# Side-chain swaps in a nanobody against a Bacillales post-transcriptional regulator

The target, a post-transcriptional regulator from Bacillales: MEMNDISRQIEELCNSKAEEFALMGYEHITGKSIWECVSENYNENELPPLHQIVNDILTLKVTTYMNWMMVKVYKSTI

The starting nanobody, numbered sequentially like the target: QVQLQESGGGLVQAGGSLRLSCAASGSISRIFLSGWYRQAPGKEREFVATIESRDITNYADSVKGRFTISRDNAKNTVYLQMNSLKPEDTAVYYCAVLLYNRGGSPVFEAYWGQGTQVTVSS

Predicted starting complex, target first:
């Protein structure tokens, strides 16, 4: 486990999830927005273990992401 | 910013033990993962051990059963207990942490100590 690679691995997983959603027809999704969605409810002072973070990214459903994005867009327009 | 202060290195005979300490200060509340890495002369820095949330630990195969990583949250200090030391464990040992960079890029930032020399004589 390389210390310098952990952040890159998480970012690559998020990018891969965004590509998965794009293949399903959900365009303009970035790995950064996947991370924002997955990490929204994490405690920044006590993140879950790495294996749980990886699982949370891998199991993110497109409907969960889209609902999150719709709420985020609504808040930014008011 | 995090500052890491390592201690406990030195010269020891094969079969002996050392305990390394890494005291963290600064913006320590966002430390996600702490660990030990080592670099022998002429070689690349290599993973030794890590400890993360809920004290989940991971070890390089070459040190399993001989080294133990632990943490004292009250002292913001991470330890590496090294037993049954071998000459091939000779290296500079570095403490490192990953800080969660909320809302930033990269997601985590690595901070490294200055290193402490461990020399195991035959």
């Amino acid at each position: 486990m390389e210390m310098n690679d952990i952040s890159r691995q998480i970012e690559e997983l998020c990018n891969s999830k965004a590509e998965e959603f794009a293949l399903m027809g959900y365009e303009h999704i970035t790995g950064k927005s996947i991370w924002e969605c997955v990490s929204e409810n994490y405690n920044e002072n006590e993140l879950p273990p790495l294996h749980q973070i990886v699982n949370d990214i891998l199991t993110l459903k497109v409907t969960t992401y889209m609902n999150w994005m719709m709420v985020k867009v609504y808040k930014s327009t008011i | 910013q995090v500052q890491l202060q390592e201690s406990g290195g030195g010269l020891v005979q094969a079969g002996g033990s050392l305990r390394l300490s890494c005291a963290a200060s600064g913006s320590i509340s966002r430390i996600f993962l702490s660990g030990w890495y080592r670099q022998a002369p002429g070689k690349e820095r290599e993973f030794v051990a890590t400890i993360e949330s809920r004290d989940i630990t991971n070890y390089a195969d070459s040190v399993k059963g001989r080294f133990t990583i632990s943490r004292d949250n009250a002292k913001n200090t991470v330890y590496l207990q090294m037993n049954s030391l071998k000459p091939e464990d000779t290296a500079v040992y570095y403490c490192a942490v990953l800080l969660y960079n909320r809302g930033g890029s990269p997601v985590f930032e690595a901070y490294w100590g200055q290193g402490t020399q461990v020399t195991v004589s035959s």

Every structure and binding effect described here is predicted by computation, not measured.

## 1. N58D + L98Q

N58D + L98Q gives a far poorer predicted binder than the starting design, which remains the reference. No reliable binding pose emerges. Asn58 in CDR2 has no stable contact to lose, whereas Leu98 in CDR3 rests against the target's Met3 and Ile6. Putting polar glutamine against those hydrophobic side chains is the likelier problem.

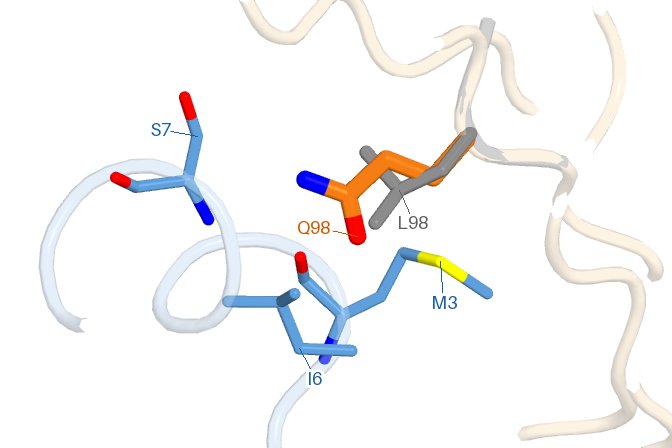
L98Q overlaid on the earlier design's pose, with the old side chain gray, the new one orange and target Met3, Ile6 and Ser7 blue. Dashes in these pictures mark polar contacts in a single prediction; the text counts only contacts that most of the models share.

## 2. Y100L + V107P

With Y100L + V107P in CDR3, the candidate is expected to be a stronger binder and becomes the reference. Leu100 keeps the tyrosine's contact with target Trp35 but trades Glu44 and Leu47 for Tyr42. Pro107 gives up the valine's backbone hydrogen bonds to target Ser7 and Glu11, keeps touching Glu11 and Trp35, and adds Ile10. The backbone of nanobody Asn101 also gains a hydrogen bond to Trp35. A snugger hydrophobic fit or a stiffer loop may outweigh the lost bonds.

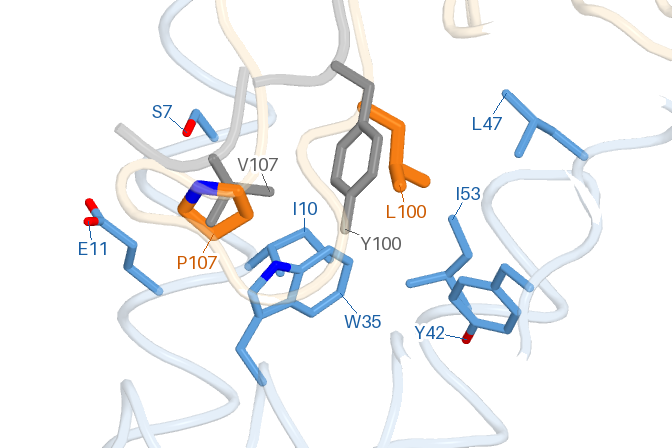
Y100L + V107P beside target Ile10, Glu11, Trp35, Tyr42 and Leu47.

## 3. G35I + L100Y

G35I + L100Y is expected to be a much weaker binder, so neither swap is kept. The restored Tyr100 regains its original contacts. In CDR1, Ile35 presses against target Met3, which the glycine only grazes, and framework Tyr37 stops packing against that methionine. Crowding around Met3 may add to the effect of undoing Leu100.

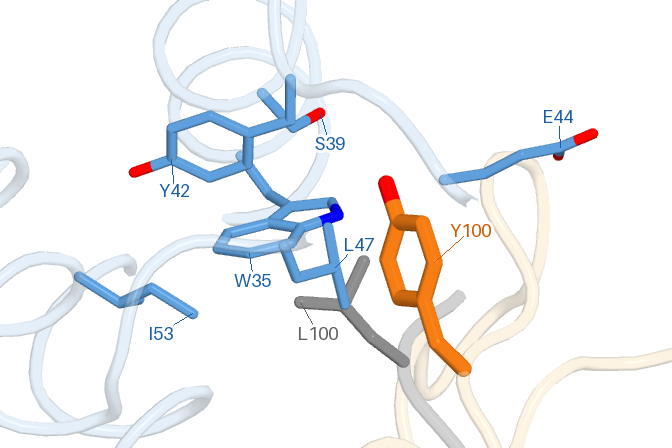
L100Y among target Trp35, Tyr42, Glu44 and Leu47.

## 4. A110S

A110S alone makes a better predicted binder and is carried forward. This CDR3 alanine only brushes the target's Met3 and Asn4, while serine forms a hydrogen bond to Asn4. The hydroxyl appears to give a nearby polar group a partner while adding very little bulk.

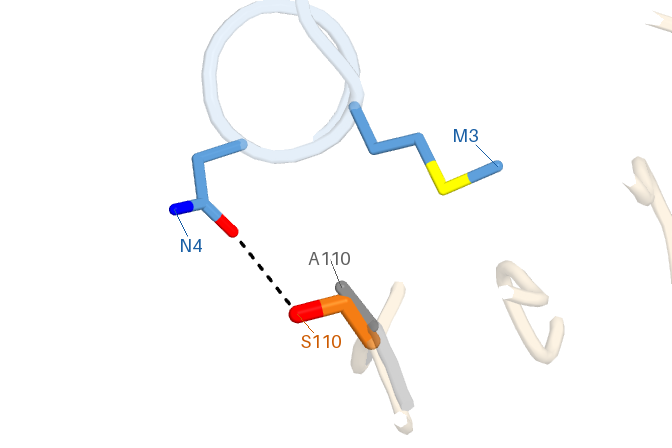
A110S next to target Met3 and Asn4.

## 5. P107T + F108I

The CDR3 pair P107T + F108I yields a poorer predicted binder and is dropped. Thr107 keeps the proline's contacts and recovers a backbone hydrogen bond to target Glu11. Ile108 still meets target Ile6, Ser7 and Ile10 but loses the phenylalanine's contact with Trp35. The recovered bond apparently cannot make up for losing the aromatic ring, the proline's rigidity, or both.

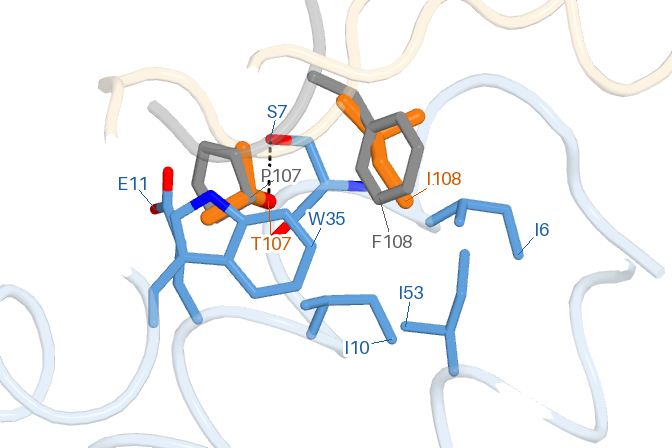
P107T + F108I facing target Ile6, Ser7, Ile10, Glu11 and Trp35.

## 6. F32V + R54G + G103S

F32V + R54G + G103S is about as good a predicted binder as the reference, which stays. In CDR1, Val32 touches target Leu47 instead of Pro49, Leu50 and Ile53. In CDR2, Gly54 sheds the arginine's contacts with target Glu46, Leu47 and Pro49, and in CDR3, Ser103 loses a backbone hydrogen bond to Ser39. Compensation may explain the tie, since the nanobody's Leu33, Ile56 and Phe108 pick up target Leu50, Pro49 and Ile53, respectively.

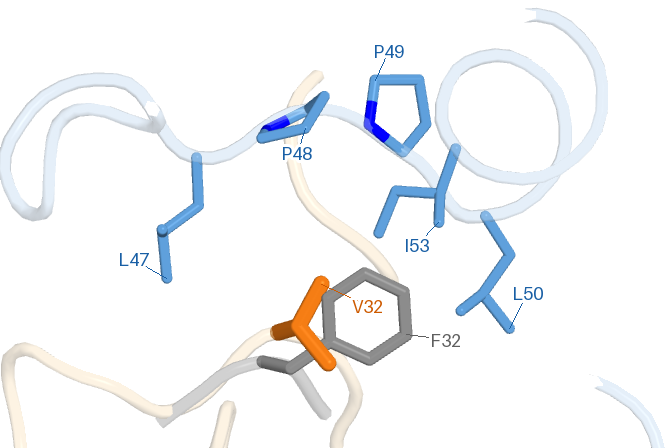
F32V near target Leu47, Pro49, Leu50 and Ile53.

## 7. G103R + P106G

A better predicted binder comes from G103R + P106G, and both CDR3 swaps enter the reference. Arg103 replaces the glycine's backbone hydrogen bond to target Ser39 with packing and a salt bridge to Glu36, while nanobody Arg102 now bonds to the Ser39 backbone. Position 106 has little contact either way. Charge pairing is a plausible source of the gain, though glycine may also help the loop settle.

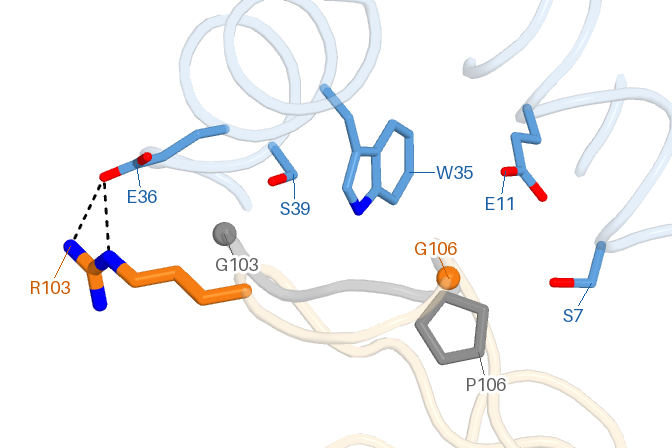
G103R + P106G with target Ser7, Glu11, Glu36 and Ser39.

## 8. L100R + G104A

L100R + G104A is expected to be a far weaker binder and is set aside. The candidate finds no dependable pose. In the reference's CDR3, Leu100 lies against target Trp35, Tyr42 and Leu47, and the Gly104 backbone bonds to target Lys32. Arginine may force a charge into that hydrophobic patch, or alanine may disfavor a bend that glycine allows.

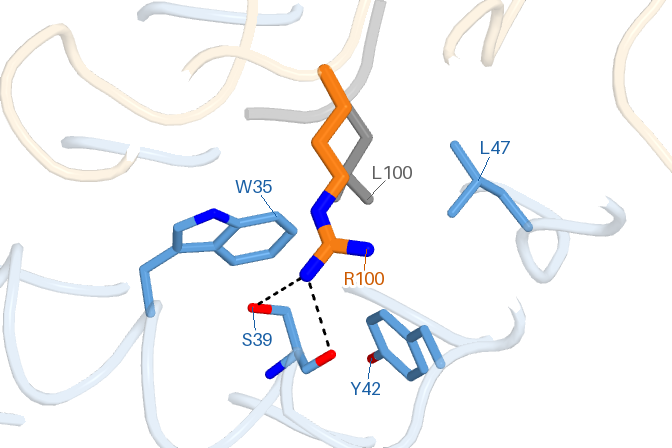
L100R beside target Trp35, Ser39, Tyr42 and Leu47.

## 9. S53W + A96V + L98I

Combining S53W + A96V + L98I produces a much poorer predicted binder, leaving the reference in place. In CDR2, Trp53 lies along target Asn45, Glu46 and Leu47 but lacks the serine's hydrogen bond to the Leu47 backbone. In CDR3, Val96 and Ile98 both still touch target Met3, but Ile98 misses Ile6. Isoleucine branches closer to the backbone than leucine, so shape may matter as well as hydrophobicity, though any of these swaps could be responsible.

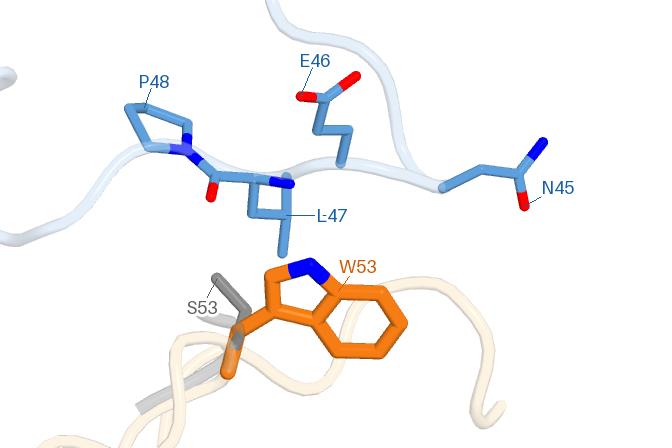
S53W along target Asn45, Glu46, Leu47 and Pro48.

## 10. R54L + R102L

After R54L + R102L, the nanobody is expected to be a far weaker binder, and both swaps are discarded. Leu54 retains only target Pro49. In CDR3, Arg102 bonds to the backbone of target Ser39, Glu40 and Tyr42 and forms a salt bridge with Glu44. Leucine touches Tyr42 and bonds to Ser39 through its own backbone, but its side chain cannot donate hydrogen bonds. Since candidate 6 tolerates losing Arg54, suspicion falls mainly on R102L.

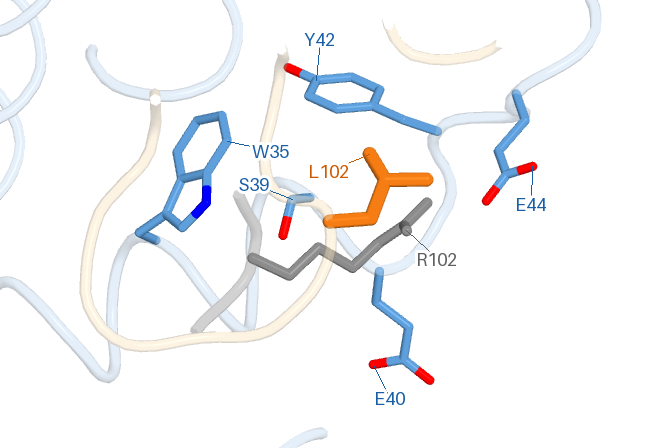
R102L near target Ser39, Glu40, Tyr42 and Glu44.

## 11. F32L + A96F + L98T

F32L + A96F + L98T is a poorer predicted binder and goes no further. Leu32 keeps target Leu47 and Leu50 but not Pro49 or Ile53. The bulky Phe96 touches only target Met3, just as alanine does, and the short Thr98 fails to reach Ile6. That missing contact echoes candidate 9, although the swaps again cannot be separated.

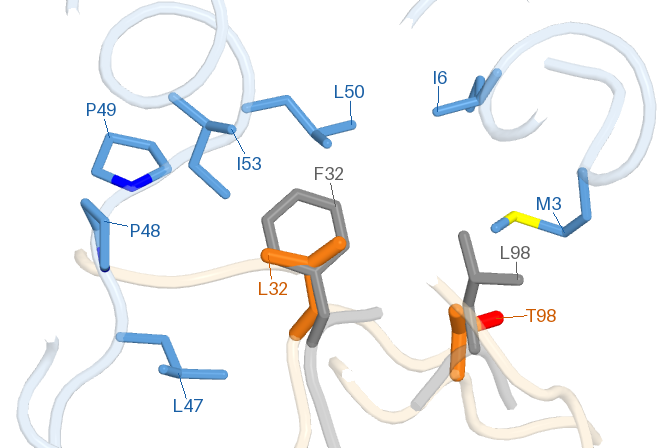
F32L + L98T with target Met3, Ile6, Leu47, Pro49, Leu50 and Ile53.

## 12. R54A + S105G

R54A + S105G is expected to be neither a stronger nor a weaker binder, so the reference holds. Ala54 keeps contact with target Pro49 while giving up the salt bridge to Glu46 and the hydrogen bonds to the Glu46 and Leu47 backbone. CDR3 position 105 hardly meets the target in either form. The arginine's bonds seem to be worth little, perhaps because water serves these groups equally well.

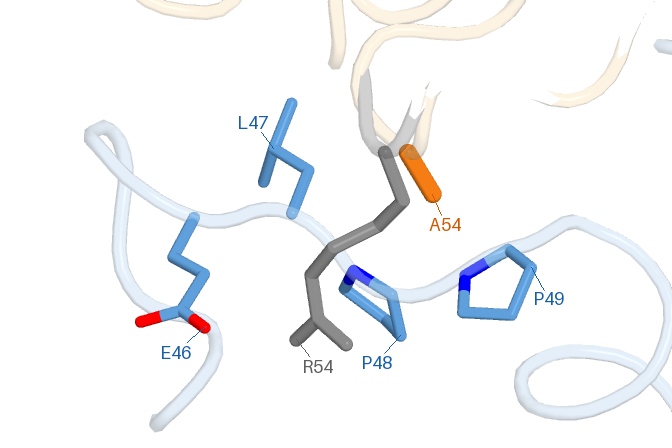
R54A beside target Glu46, Leu47, Pro48 and Pro49.

## 13. I31R + I56L + S105Q

The candidate with I31R + I56L + S105Q is expected to be a weaker binder and is not retained. Arg31 in CDR1 and Gln105 in CDR3 only skim the target, like the residues they replace. Leu56 in CDR2 rests on target Pro49, as isoleucine does. Nanobody Phe32 loses target Leu47 and Arg54 loses hydrogen bonds, but the contacts offer no clear explanation.

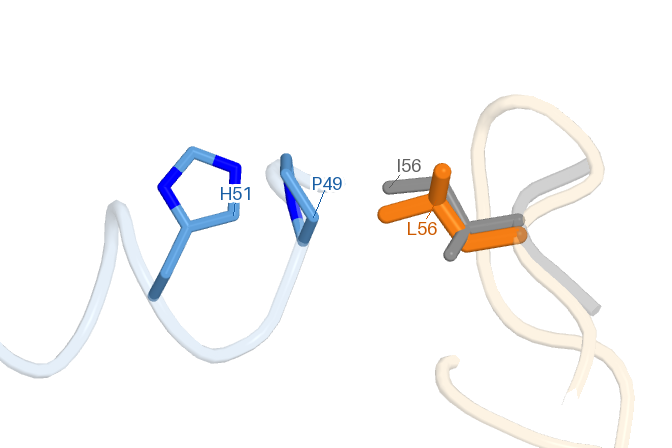
I56L near target Pro49 and His51.

## 14. R30L + R54A + N101L

R30L + R54A + N101L gives a better predicted binder, which takes over as the reference. In CDR1, Leu30 lies against target Glu44 as the arginine does, and neighboring Ser29 gains packing on Glu44 and a backbone-to-backbone hydrogen bond with Asn45. Ala54 again touches only target Pro49, and Leu101 in CDR3 preserves the backbone bond to Trp35. Because R54A is part of the tie in candidate 12, the gain more likely involves the leucines, perhaps through better seating of CDR1.

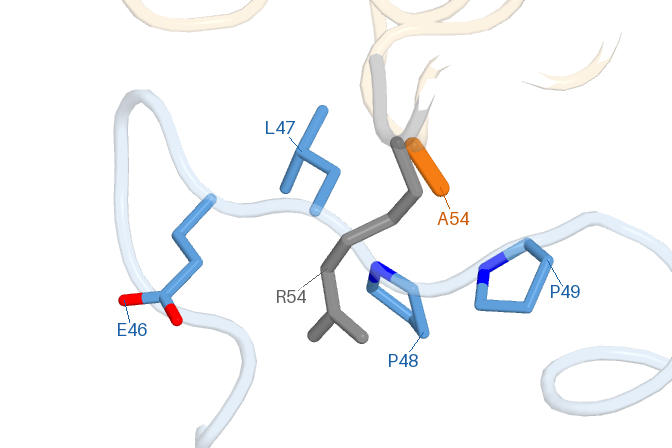
R54A with target Glu46, Leu47, Pro48 and Pro49.

## 15. G35K

On its own, G35K makes a poorer predicted binder, so glycine stays. Lysine makes no lasting target contact, nanobody Tyr37 stops packing against target Met3, and Ser29 loses its new contacts. Isoleucine at this position also coincides with Tyr37 losing that packing, which suggests that the glycine leaves room needed around Met3.

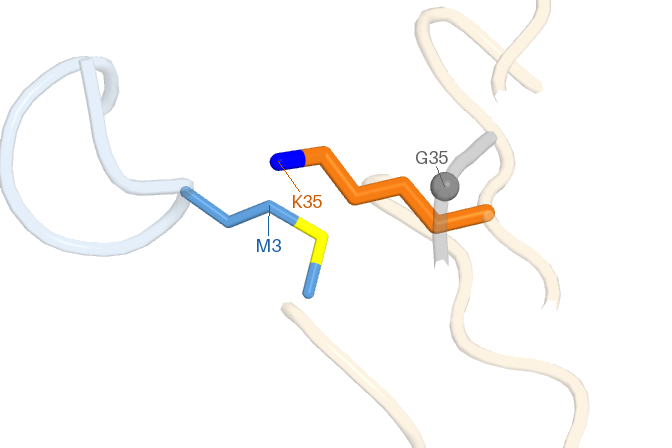
G35K near target Met3.

## 16. L101W

L101W is expected to be a much weaker binder and is rejected. The backbone hydrogen bond to target Trp35 survives, and neither side chain packs against the target. However, nanobody Arg103 loses its salt bridge to target Glu36, and Ser29 its bond to Asn45. The large ring probably acts indirectly, by disturbing the binding loops.

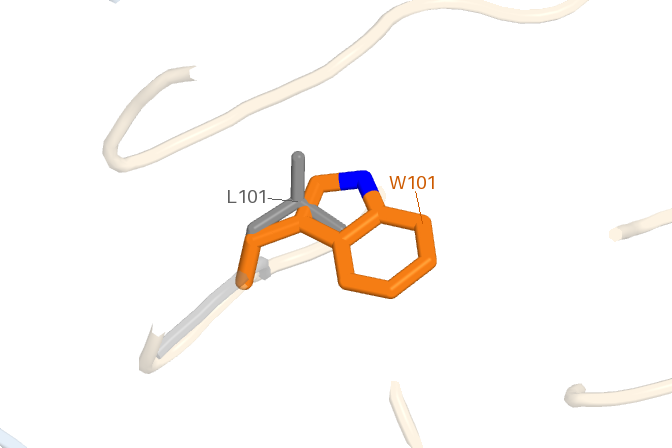
L101W, with no target residue close enough to be drawn.

## 17. F32I + L99K

With F32I + L99K, the candidate is a comparable predicted binder and does not displace the reference. Ile32 keeps target Leu47 and Ile53 while letting go of Pro49 and Leu50, and nanobody Glu52 gains packing against Leu50. CDR3 position 99 has no stable target contact as leucine or lysine. As in candidate 6, neighbors appear able to cover for a smaller residue at 32.

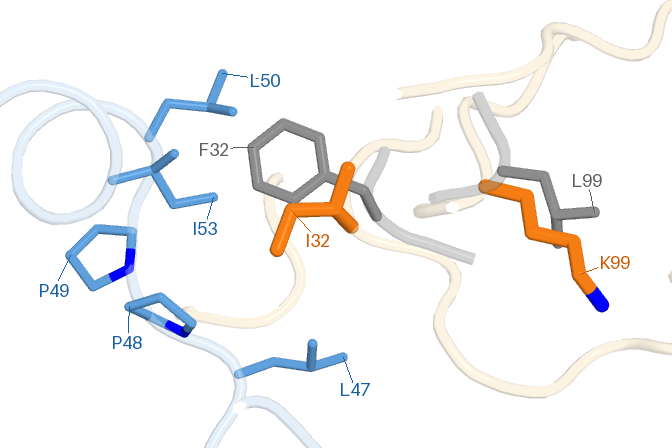
F32I facing target Leu47, Pro49, Leu50 and Ile53.

## 18. L98F

The single swap L98F results in a far poorer predicted binder, and leucine is retained. Phe98 touches target Met3 but loses Ile6, while the nanobody's Tyr37 and Ala96 both stop packing against Met3. The ring seems to fit badly and unsettle its neighbors. Every candidate that replaces Leu98 fares worse, and this one isolates the position.

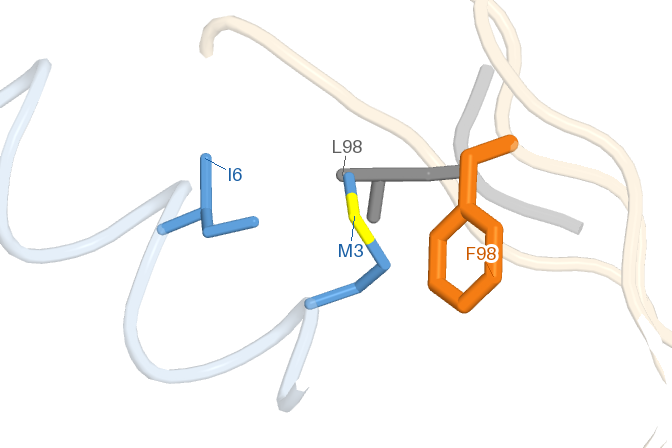
L98F beside target Met3 and Ile6.

## What the predictions favor for this target

The best design is candidate 14, a far better predicted binder than the start, with a confidently modelled interface. It carries R30L + R54A + Y100L + N101L + G103R + P106G + V107P + A110S.

Its sequence: QVQLQESGGGLVQAGGSLRLSCAASGSISLIFLSGWYRQAPGKEREFVATIESADITNYADSVKGRFTISRDNAKNTVYLQMNSLKPEDTAVYYCAVLLLLRRGSGPFESYWGQGTQVTVSS

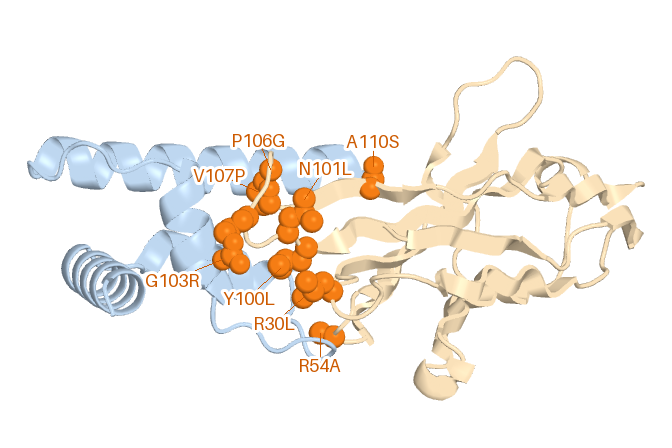
The final complex, with the target pale blue, the nanobody pale orange and side chains that differ from the start as orange spheres.

The predictions favor closely fitted hydrophobic side chains, mostly from CDR3. Leu98 spans target Met3 and Ile6, supported around Met3 by the nanobody's Leu33, Tyr37 and Ala96, with Gly35 apparently leaving room. Leu100, Pro107 and Phe108 together cover target Ile6, Ile10, Trp35 and Leu47.

Polar groups are favored where they meet suitable partners: Arg102 at the backbone of target Ser39, Glu40 and Tyr42, and Arg103 at Glu36. Serine at 110 helps on its own, although its bond to target Asn4 is not among the final model's stable contacts.

The surface around target Pro49 is more forgiving. Nanobody position 32 can accept valine or isoleucine, and position 54 needs no long, charged side chain.

The predictions argue against replacing Leu98, enlarging Gly35 or placing tryptophan at 101. Less directly, since those swaps come paired with others, they also discourage arginine at 100 and the loss of Arg102, Pro107 or Phe108.